# Reading an Antibody Interface on a Cupin, One Mutation at a Time

An arginine at the rim of this site offers a binder something definite: a positive charge that an acidic side chain can pair with. The target is a Cupin from an unclassified Chloroflexota bacterium, and the sequence may be only one domain of it. The binder is an antibody Fv, with its heavy chain written HC and its light chain LC. Nothing here has been tested at the bench: the structures are computed, and so is every effect on binding.

Target: MLVQAVEPVIYEDIEALIKDIPPESIVSRTILKTEYGNVTLFGFDAGQSLSEHTSTRPAIMHFLRGEATVTLDEQVVDARPGTWIHMAAGQKHGILARTTVVMLLLLFNATE

Starting design: VH: EVQLVESGGGLVQPGGSLRLSCAASGFTIKYYEMHWVRQAPGKGLEWVASIDQDIGMKYYADSVKGRFTISADTSKNTAYLQMNSLRAEDTAVYYCARDDYSEAFDYWGQGTLVTVSS VL: DIQMTQSPSSLSASVGDRVTITCRASQSIYSNLAWYQQKPGKAPKLLIYSASKLQSGVPSRFSGSRSGTDFTLTISSLQPEDFATYYCQQALDHPYTFGQGTKVEIK

Structure prediction before any mutation:
């Protein structure tokens, strides 16, 4: 597979792209979208959650702000700023924001 | 062969509800972001909703937020659009489309017509 | 939301002509733009993704290019089967907005 060259994508302050998080909501902003993967920035209002699910793609969750409870199968992780979690494809997981949370999600596309 | 088949369109009065289905074959919808796009008679294309199961998110156009709900049933390999509180301006052909999480909607169904009229 | 301004709204051309259609994004979308063809009564068909990459099975007379926030679809030698409406779409982020469409009529 040939990867076409692309211009650099530059954000001087990635967290600033999530300005306001409406009450009782989860918002997202695409940071990067390519053939090899996607990067999405999430904002959770306190108390919001993503129910347990699996991803078909390997992923990294990187928490930038706030505190969250992350479920990984039967394991529970107390996520804080700086928490970094790699998940293989098929890993069951869920996220509950205990405070306002900002998280960066990297998803890696399958190669042929 | 990749195929998407929409169903569930029809005539409905304002304020009514309809549920659209998008049955997929030739691929597993779990591996794709699924979209609904509509086209009013004689008009252009308008994105309506998306479901991204890998990140657990659903997205809606402002014009349908609070009225429409997208969902997917992986065991039936089918995506759905529940449309409530329908209005005349929701009259359109509704297409479902798939997206491999990157760059475009590569396969589309043939559409199902929704007519909202008194 | 990212606005996509497409022009012209329609054009007439002869078989063999070079046809160009343009699309402007209201903010940077990098190369995250797709072009679709739609024939009457049919669903849209993907032609170009990532601004310039040709979808499998699409004739090589179709090409796409980008200059900043300006995007161009070119048909190098118009064929009778190219009579259709063409749409651009920003593919960066939700909402995935489309241009208004360009109807290409063959004289």
């Amino acid at each position: 597979m040939l990867v076409q060259a692309v211009e650099p994508v530059i954000y001087e302050d990635i967290e600033a792209l999530i300005k306001d998080i409406p009450p009782e909501s989860i918002v997202s902003r695409t940071i990067l979208k390519t053939e090899y993967g996607n990067v999405t920035l999430f904002g959770f209002d306190a108390g919001q959650s993503l129910s347990e699910h699996t991803s078909t793609r390997p992923a990294i969750m990187h928490f930038l702000r706030g505190e969250a409870t992350v479920t990984l199968d039967e394991q529970v992780v107390d996520a804080r700023p700086g928490t970094w979690i790699h998940m293989a494809a098929g890993q069951k997981h869920g996220i509950l924001a205990r405070t306002t949370v900002v998280m960066l999600l990297l998803l890696f596309n399958a190669t042929e | 062969e990749v195929q998407l088949v929409e169903s569930g369109g029809g005539l409905v009065q304002p304020g009514g509800s309809l549920r659209l289905s998008c049955a997929a074959s030739g691929f597993t919808i779990k591996y794709y972001e699924m979209h609904w796009v509509r086209q009013a008679p004689g008009k252009g294309l308008e994105w309506v909703a998306s479901i991204d199961q890998d990140i657990g998110m659903k997205y809606y156009a402002d014009s349908v937020k609070g009225r429409f709900t997208i969902s997917a049933d992986t065991s039936k390999n089918t995506a759905y659009l529940q449309m409530n509180s329908l209005r005349a301006e929701d009259t359109a052909v509704y297409y479902c489309a798939r997206d491999d999480y990157s760059e475009a909607f590569d396969y589309w169904g043939q559409g199902t017509l929704v007519t909202v009229s008194s | 939301d990212i606005q996509m301004t497409q022009s012209p709204s329609s054009l007439s051309a002869s078989v063999g002509d070079r046809v160009t259609i343009t699309c402007r994004a209201s903010q940077s979308i990098y190369s995250n733009l797709a072009w679709y063809q739609q024939k009457p009564g049919k669903a849209p068909k993907l032609l170009i993704y990532s601004a310039s990459k040709l979808q499998s099975g699409v004739p090589s007379r179709f090409s796409g290019s980008r200059s900043g926030t300006d995007f161009t679809l070119t048909i190098s030698s118009l064929q009778p089967e190219d009579f259709a409406t063409y749409y651009c779409q920003q593919a960066l982020d939700h909402p995935y907005t489309f241009g208004q469409g360009t109807k290409v009529e063959i004289k």

Residues are numbered sequentially along each chain shown, not by an antibody scheme. The arginine is target Arg57. In the starting model HC Asp54 forms a salt bridge with it and hydrogen-bonds to target Ser55 and Thr56. HC Ile55 and Met57 cover a greasy patch containing target Phe42, while the light chain lies along the strand from target Thr30 to Lys33. Each problem below makes a variant of the running best, which at first is the starting design.

## Heavy-chain CDR2 and the Lys33 contact

Problem 1. HC Gln53 sits loosely near target His53 and Thr54, and LC Tyr96 hydrogen-bonds to target Lys33. What happens with HC Q53A and LC Y96K together?

Solution. Predicted affinity falls steeply, and the running best stays as it is. The model no longer settles on a trustworthy arrangement of the complex, so the new contacts cannot be read. One likely factor is charge, since LC Lys96 would bring a second positive group towards target Lys33. The pair is tested together, so the share of each mutation is unknown.

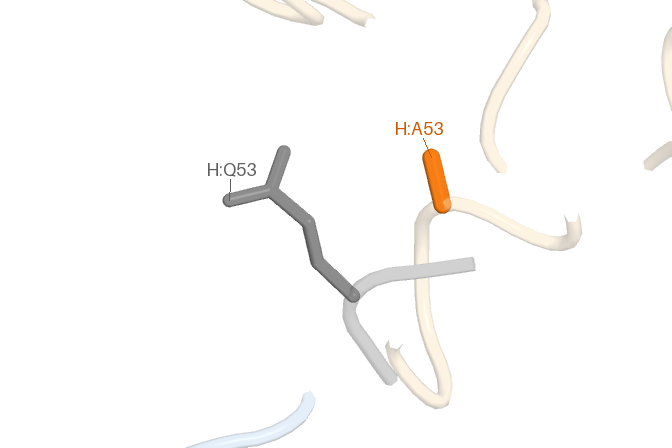
Close-up of HC Q53A, old side chain gray and new one orange; target residues are shown in blue, but none is close enough to be drawn. The close-ups each come from a single predicted structure, whose polar contacts are dashed; the text goes by what most predictions agree on, which may be fewer bonds.

## CDR1 of both chains

Problem 2. HC Thr28 has no steady contact with the target, while LC Tyr30 packs against target Val9. How does the variant with HC T28D and LC Y30Q compare?

Solution. It outperforms the running best in silico, and both mutations are carried forward. LC Gln30 still covers target Val9, and its side chain now hydrogen-bonds to the backbone of target Ile31. A polar amide plausibly suits an exposed strand backbone. HC Asp28 touches nothing steadily. Elsewhere, HC Asp99 gains a salt bridge with target Lys33 and LC Asn32 a hydrogen bond to that residue's backbone, while HC Lys30 loses its bond to the backbone of target Thr54. The two mutations are not separated.

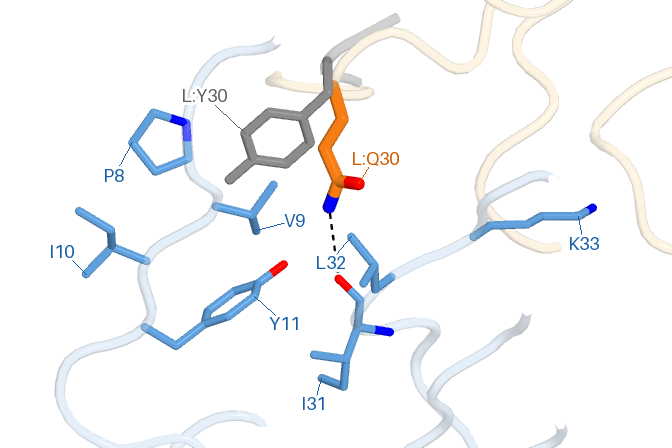
Close-up of LC Y30Q, with target residues including Val9, Ile31 and Lys33.

## Small side chains in three loops

Problem 3. HC Gly56 lies loosely near target Leu50 and His53, LC Ser31 has no steady contact, and the backbone of LC Ala91 hydrogen-bonds to target Lys33. What do HC G56A, LC S31T and LC A91I do together?

Solution. Predicted affinity rises, and all three mutations join the running best. HC Ala56 now packs against target His53, perhaps because its methyl group supplies surface that glycine lacks. LC Thr31 still makes no steady contact, and LC Ile91 keeps the backbone hydrogen bond. The gain belongs to the trio; no single member can claim it.

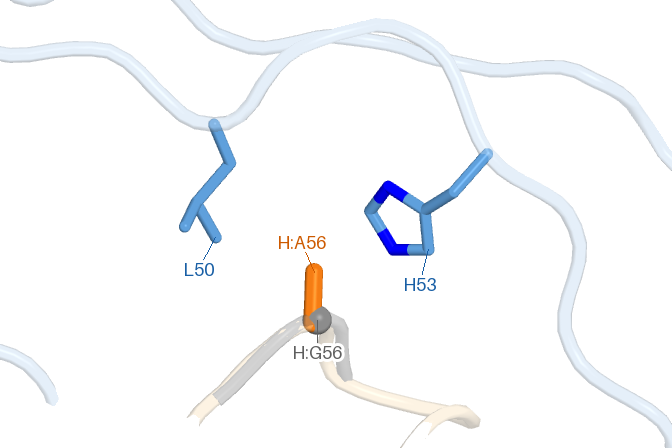
Close-up of HC G56A, with target Leu50 and His53.

## Heavy-chain CDR3 beside Glu35

Problem 4. HC Glu103 sits close to target Glu35, one negative charge facing another. What does HC E103K do?

Solution. The variant outperforms the running best in silico and replaces it. Because this mutation is made alone, the predicted gain is its own. HC Lys103 forms no steady contact, so the likeliest benefit is relief from the repulsion. The rest of the interface shifts too. LC Gln30 adds packing on target Leu32 and a side-chain hydrogen bond to the backbone of Lys33, and LC Asn32 packs on Lys33. In exchange, the HC Asp99 salt bridge and the LC Tyr96 hydrogen bond to Lys33 disappear, as does the backbone bond from HC Tyr101 to target Asn38.

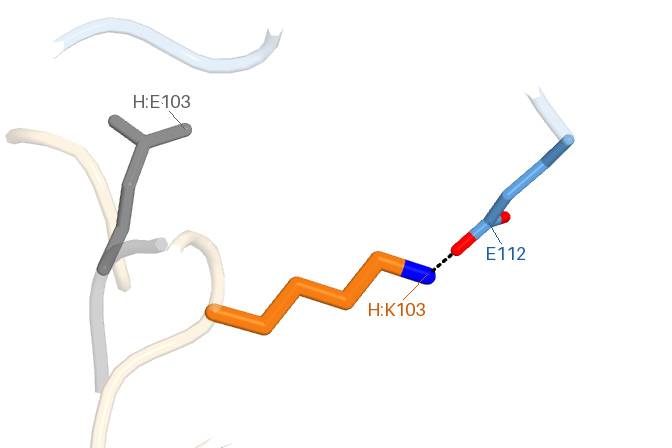
Close-up of HC E103K, the old binder laid onto the new pose, with target Glu112.

## Ser28 and the light-chain CDR2 edge

Problem 5. HC Tyr59 hydrogen-bonds to target Ser28, and LC Ser52 only grazes target Gln4. How much changes with HC Y59F and LC S52A?

Solution. Predicted affinity is essentially unchanged, so neither mutation is adopted. HC Phe59 lacks the hydroxyl and is left with a loose approach to target Ser28; LC Ala52 loses its slight contact with Gln4. The lost hydrogen bond probably contributes little, though a small offset between the two mutations cannot be excluded.

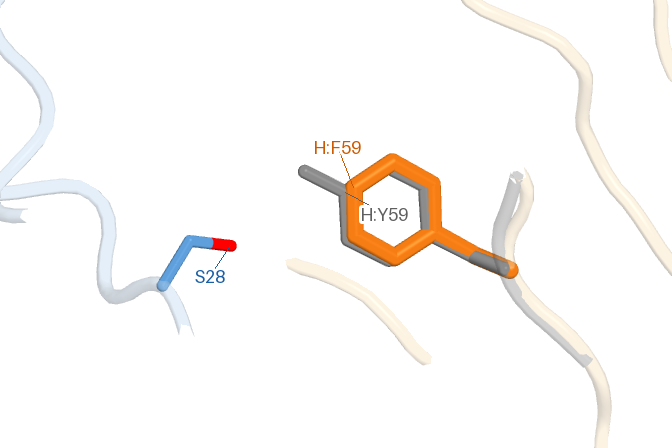
Close-up of HC Y59F in the variant with LC S52A, with target Ser28.

Problem 6. HC Y59F returns, now paired with LC S52Y. Does a large aromatic at LC position 52 alter the result?

Solution. Predicted binding again stays level, and the running best is kept. HC Phe59 once more gives up the hydrogen bond to target Ser28, and LC Tyr52 finds no steady contact despite its size. This edge probably lies too far from the target for the added bulk to matter.

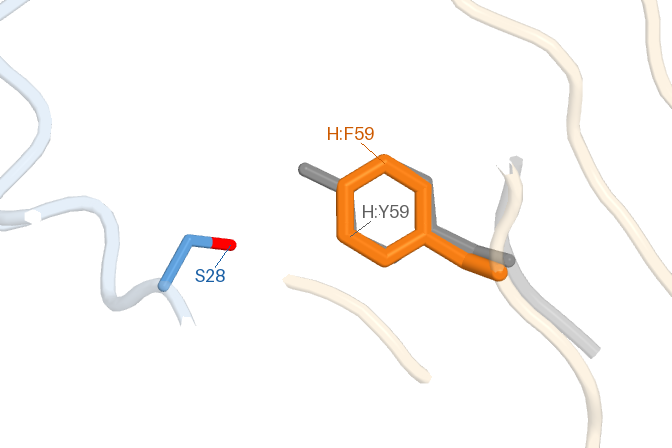
Close-up of HC Y59F in the variant with LC S52Y, with target Ser28.

Problem 7. In the running best, LC Tyr96 now approaches target Lys33 only loosely. What follows from LC S52V and LC Y96F?

Solution. There is no appreciable change in predicted affinity, and the running best stands. LC Val52 loses the faint touch on target Gln4, and LC Phe96 stays as loosely placed near Lys33 as the tyrosine was. With no hydrogen bond there to lose, removing the hydroxyl would be expected to cost little.

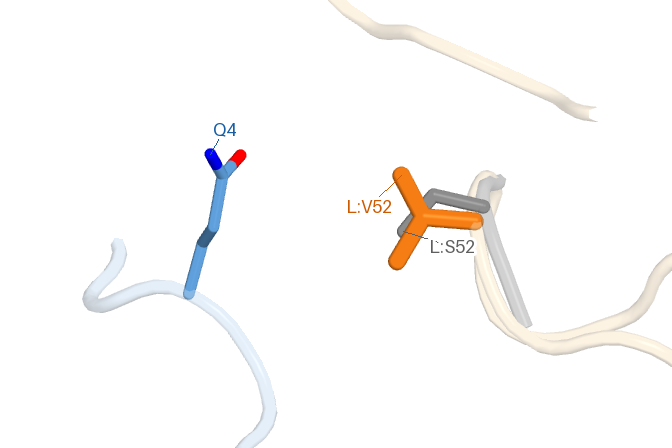
Close-up of LC S52V, with target Gln4.

## The greasy patch, Arg57 and the CDR3 tip

Problem 8. HC Ile55 packs on target Phe42 and Leu105, HC Tyr101 packs on Arg57, and HC Lys103 has no steady contact. What do HC I55V, Y101N and K103G do together?

Solution. This variant underperforms in silico and is set aside. The contacts do not explain why. HC Val55 still packs on both hydrophobic residues, and HC Asn101 stays on target Arg57 while its backbone gains a hydrogen bond to Asn109. HC Gly103 touches nothing steadily, and HC Lys30 even adds packing on target Thr56.

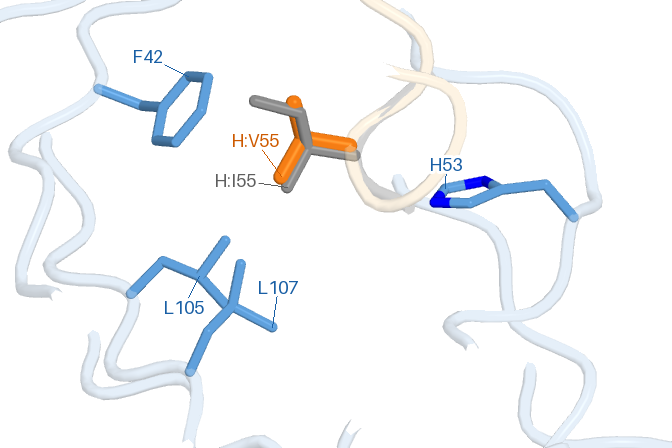
Close-up of HC I55V, with target residues including Phe42 and Leu105.

Problem 9. HC Ser102 packs on target Glu35. What does HC S102K do?

Solution. Predicted affinity barely moves, so serine remains. Yet HC Lys102 gains a good deal on paper: a salt bridge with target Glu112, a hydrogen bond to the backbone of Ala110 and packing on Asn109, all while keeping Glu35. Perhaps holding a long, charged side chain in place costs about what these contacts return.

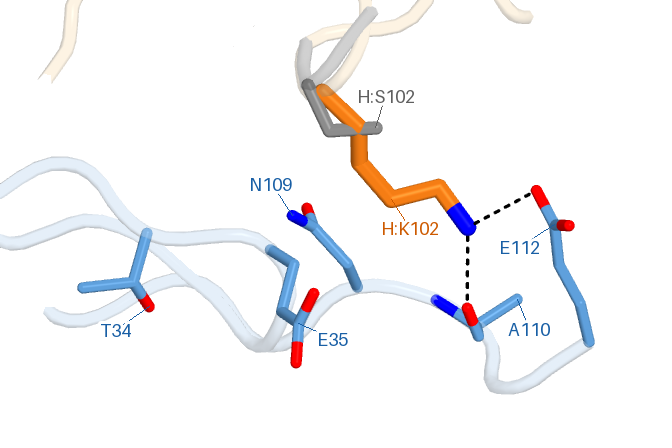
Close-up of HC S102K, with target residues including Glu35, Ala110 and Glu112.

Problem 10. HC Asp54 holds target Arg57 by a salt bridge. What becomes of the interface with HC D54H and HC S102R?

Solution. Predicted affinity falls, and both mutations are dropped. HC His54 keeps hydrogen bonds to target His53, Ser55 and Thr56 and packs on Arg57, but the salt bridge is gone. HC Arg102 leaves target Glu35 for Asn109 and the backbone of Ala110. Loss of the negative charge opposite Arg57 is a reasonable suspect, although the pair leaves it unproven.

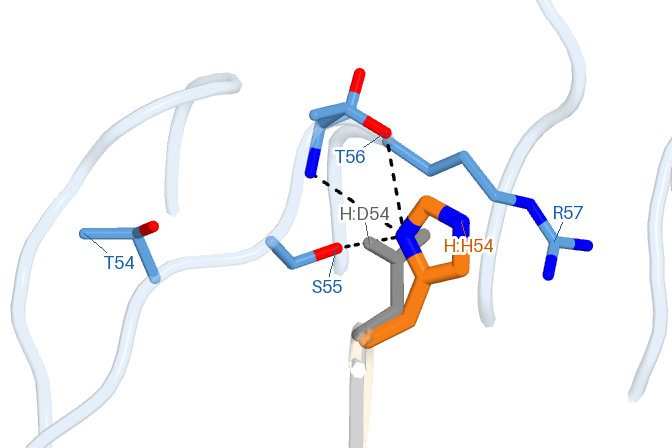
Close-up of HC D54H, with target residues including Ser55, Thr56 and Arg57.

Problem 11. LC Leu92 packs on target Thr30 and hydrogen-bonds to it through its backbone. What happens when LC L92G is combined with HC D54N and HC I55Y?

Solution. Predicted affinity drops sharply, and the running best is untouched. The model offers no reliable placement for the complex, so no new contacts can be described. HC Asn54 lacks the charge that pairs with target Arg57, which may contribute, but three mutations at once leave the main cause open.

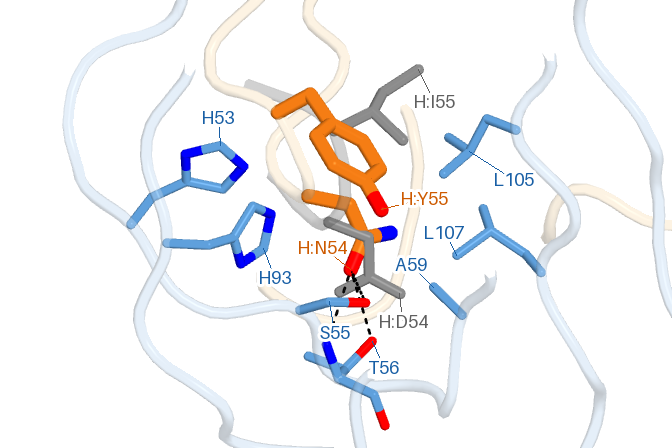
Close-up of HC D54N and I55Y, with target residues including Ser55, Thr56 and Leu105.

## Thr30 and the light-chain CDR3

Problem 12. LC Asp93 packs on target Arg29 and Thr30, and its side chain hydrogen-bonds to Thr30. How does LC D93Y fare alongside HC A56T and HC S102N?

Solution. It fares far worse than the running best in the predictions, and none of the three is kept. LC Tyr93 still packs on both target residues but loses its hydrogen bonds to Thr30, a plausible cost of trading a compact acid for a bulky aromatic. HC Thr56 stays on target His53, and HC Asn102 gains a hydrogen bond to the backbone of Thr34. Further away, HC Met57 loses target Ile26, and LC Gln30 loses Leu32 and the backbone of Lys33. LC Tyr96 regains its hydrogen bond to Lys33. The blame cannot be divided.

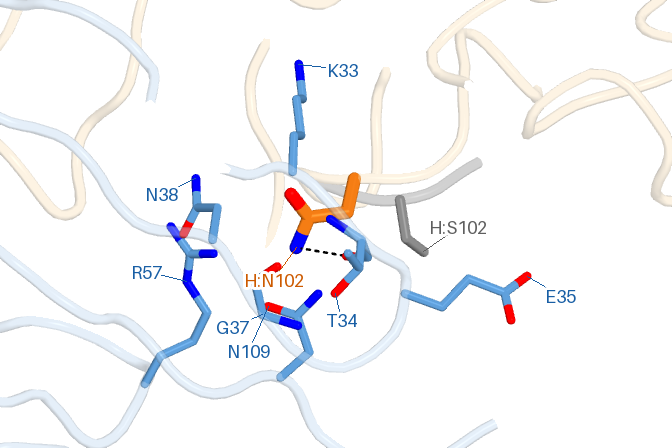
Close-up of HC S102N, with target residues including Thr34 and Glu35.

## Light-chain charges near Glu7 and Glu35

Problem 13. LC Gln30 reaches the backbones of target Ile31 and Lys33, and LC Lys53 forms a salt bridge with target Glu35. What do LC Q30E and LC K53L do?

Solution. The variant underperforms in silico, leaving the running best in place. LC Glu30 keeps target Val9 but loses its hydrogen bonds to the strand and sits near Glu7, a like charge. LC Leu53 swaps the salt bridge for packing on target Met1. Both mutations make the charge match worse, which probably matters, though their shares are not known.

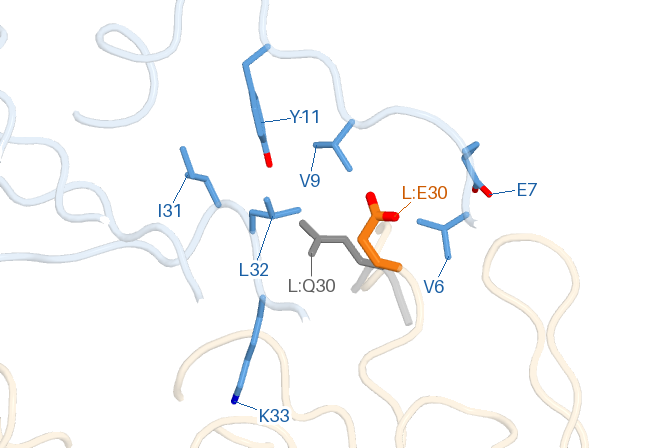
Close-up of LC Q30E, with target residues including Glu7, Val9 and Lys33.

## The heavy-chain CDR3 loop

Problem 14. HC Phe105 has no steady contact with the target. What does HC F105L do?

Solution. Predicted affinity holds steady, and phenylalanine stays. HC Leu105 makes no steady contact either, so exchanging one hydrophobic side chain for another away from the target would be expected to change little.

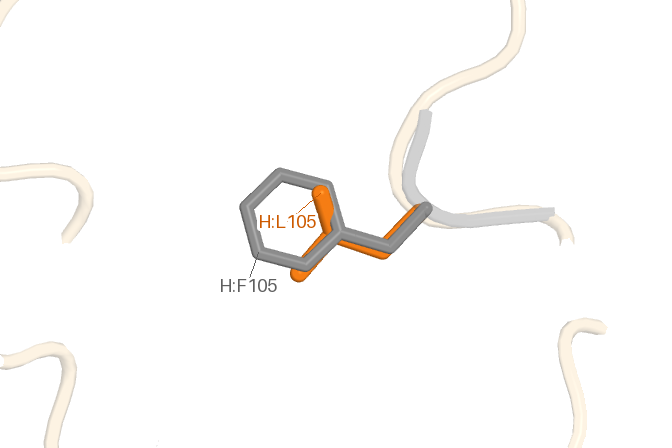
Close-up of HC F105L; no target residue is close enough to be drawn.

Problem 15. HC Tyr101 packs on target Arg57. What do HC Y101F, LC I91Y and LC L92I do in one variant?

Solution. Predicted affinity falls, and all three are discarded. HC Phe101 still packs on target Arg57, LC Ile92 keeps its contacts with Thr30, and LC Tyr91 adds packing on Lys33. Meanwhile LC Gln30 loses target Leu32 and the backbone of Lys33, and LC Asn32 no longer packs on Lys33. The larger LC Tyr91 may disturb these neighbours, but the variant does not isolate it.

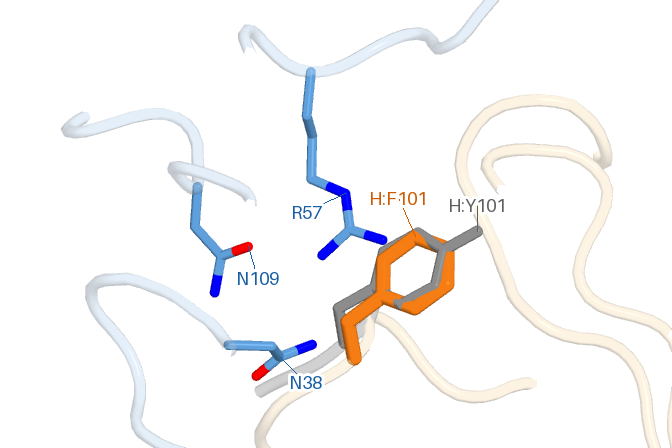
Close-up of HC Y101F, with target residues including Arg57 and Asn109.

Problem 16. HC Asp100 has no steady contact, beside HC Tyr101 on target Arg57. What do HC D100Y and HC Y101S do?

Solution. The variant underperforms the running best in silico, and neither mutation is retained. HC Ser101 hydrogen-bonds to target Arg57 and Asn109 but no longer packs on the arginine, and HC Tyr100 only hovers nearby. HC Ser102 gains contacts with Lys33, while HC Asp54 loses hydrogen bonds to His53 and Ser55. Serine's small size may give up useful surface over Arg57, though HC Tyr100 could also be responsible.

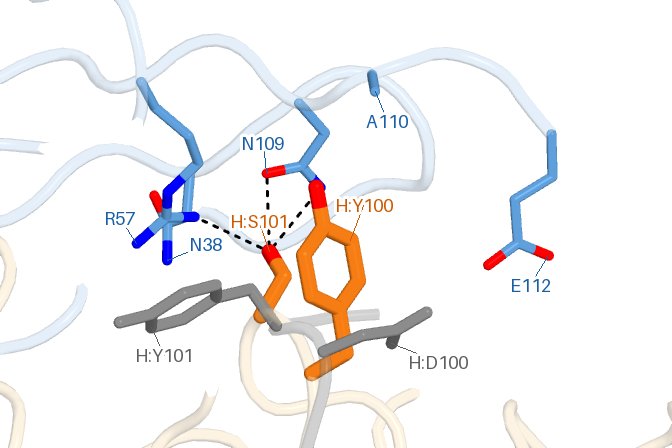
Close-up of HC D100Y and Y101S, with target residues including Arg57 and Asn109.

## The finished interface

The overall best is the variant from Problem 4. It differs from the start by HC T28D, G56A and E103K and LC Y30Q, S31T and A91I, and its predicted affinity is far higher.

Final design: VH: EVQLVESGGGLVQPGGSLRLSCAASGFDIKYYEMHWVRQAPGKGLEWVASIDQDIAMKYYADSVKGRFTISADTSKNTAYLQMNSLRAEDTAVYYCARDDYSKAFDYWGQGTLVTVSS VL: DIQMTQSPSSLSASVGDRVTITCRASQSIQTNLAWYQQKPGKAPKLLIYSASKLQSGVPSRFSGSRSGTDFTLTISSLQPEDFATYYCQQILDHPYTFGQGTKVEIK

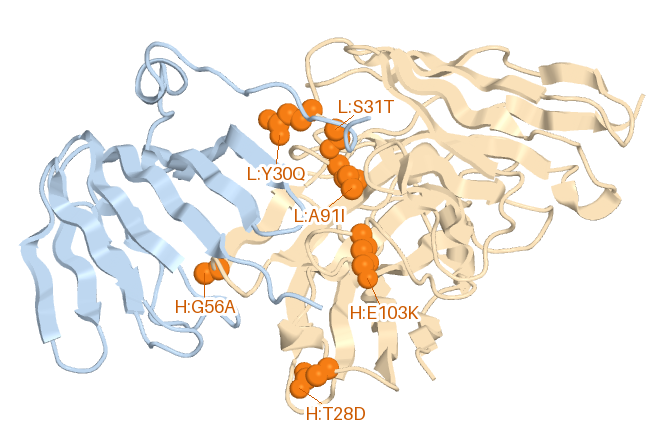
The whole final complex, target pale blue and binder pale orange, with side chains that differ from the start as orange spheres.

## What this target wants from a binder

The predictions favor matching charge first. An acid at HC 54 suits target Arg57, and both variants that replace it fall, though always with other mutations present. A positive LC 53 suits target Glu35. The clearest single lesson is at HC 103, where replacing glutamate near Glu35 with lysine helps by itself. A negative charge at LC 30, near target Glu7, or a positive one at LC 96, near Lys33, looks unwise, but each is tested only in company.

Along the strand, the models favor a neutral, polar glutamine at LC 30 and a compact aspartate at LC 93, which hydrogen-bonds to target Thr30. Hydrophobic side chains at HC 55 and 57 cover target Phe42 and its neighbours. Alanine at HC 56 and tyrosine at HC 101 remain the favored choices, on evidence from combined mutations.

HC 59, HC 105 and LC 52 tolerate the changes tried, so they offer little predicted leverage. HC 102 adds a caution: lysine there gains several contacts without a predicted benefit, so a longer list of contacts is not in itself a better design.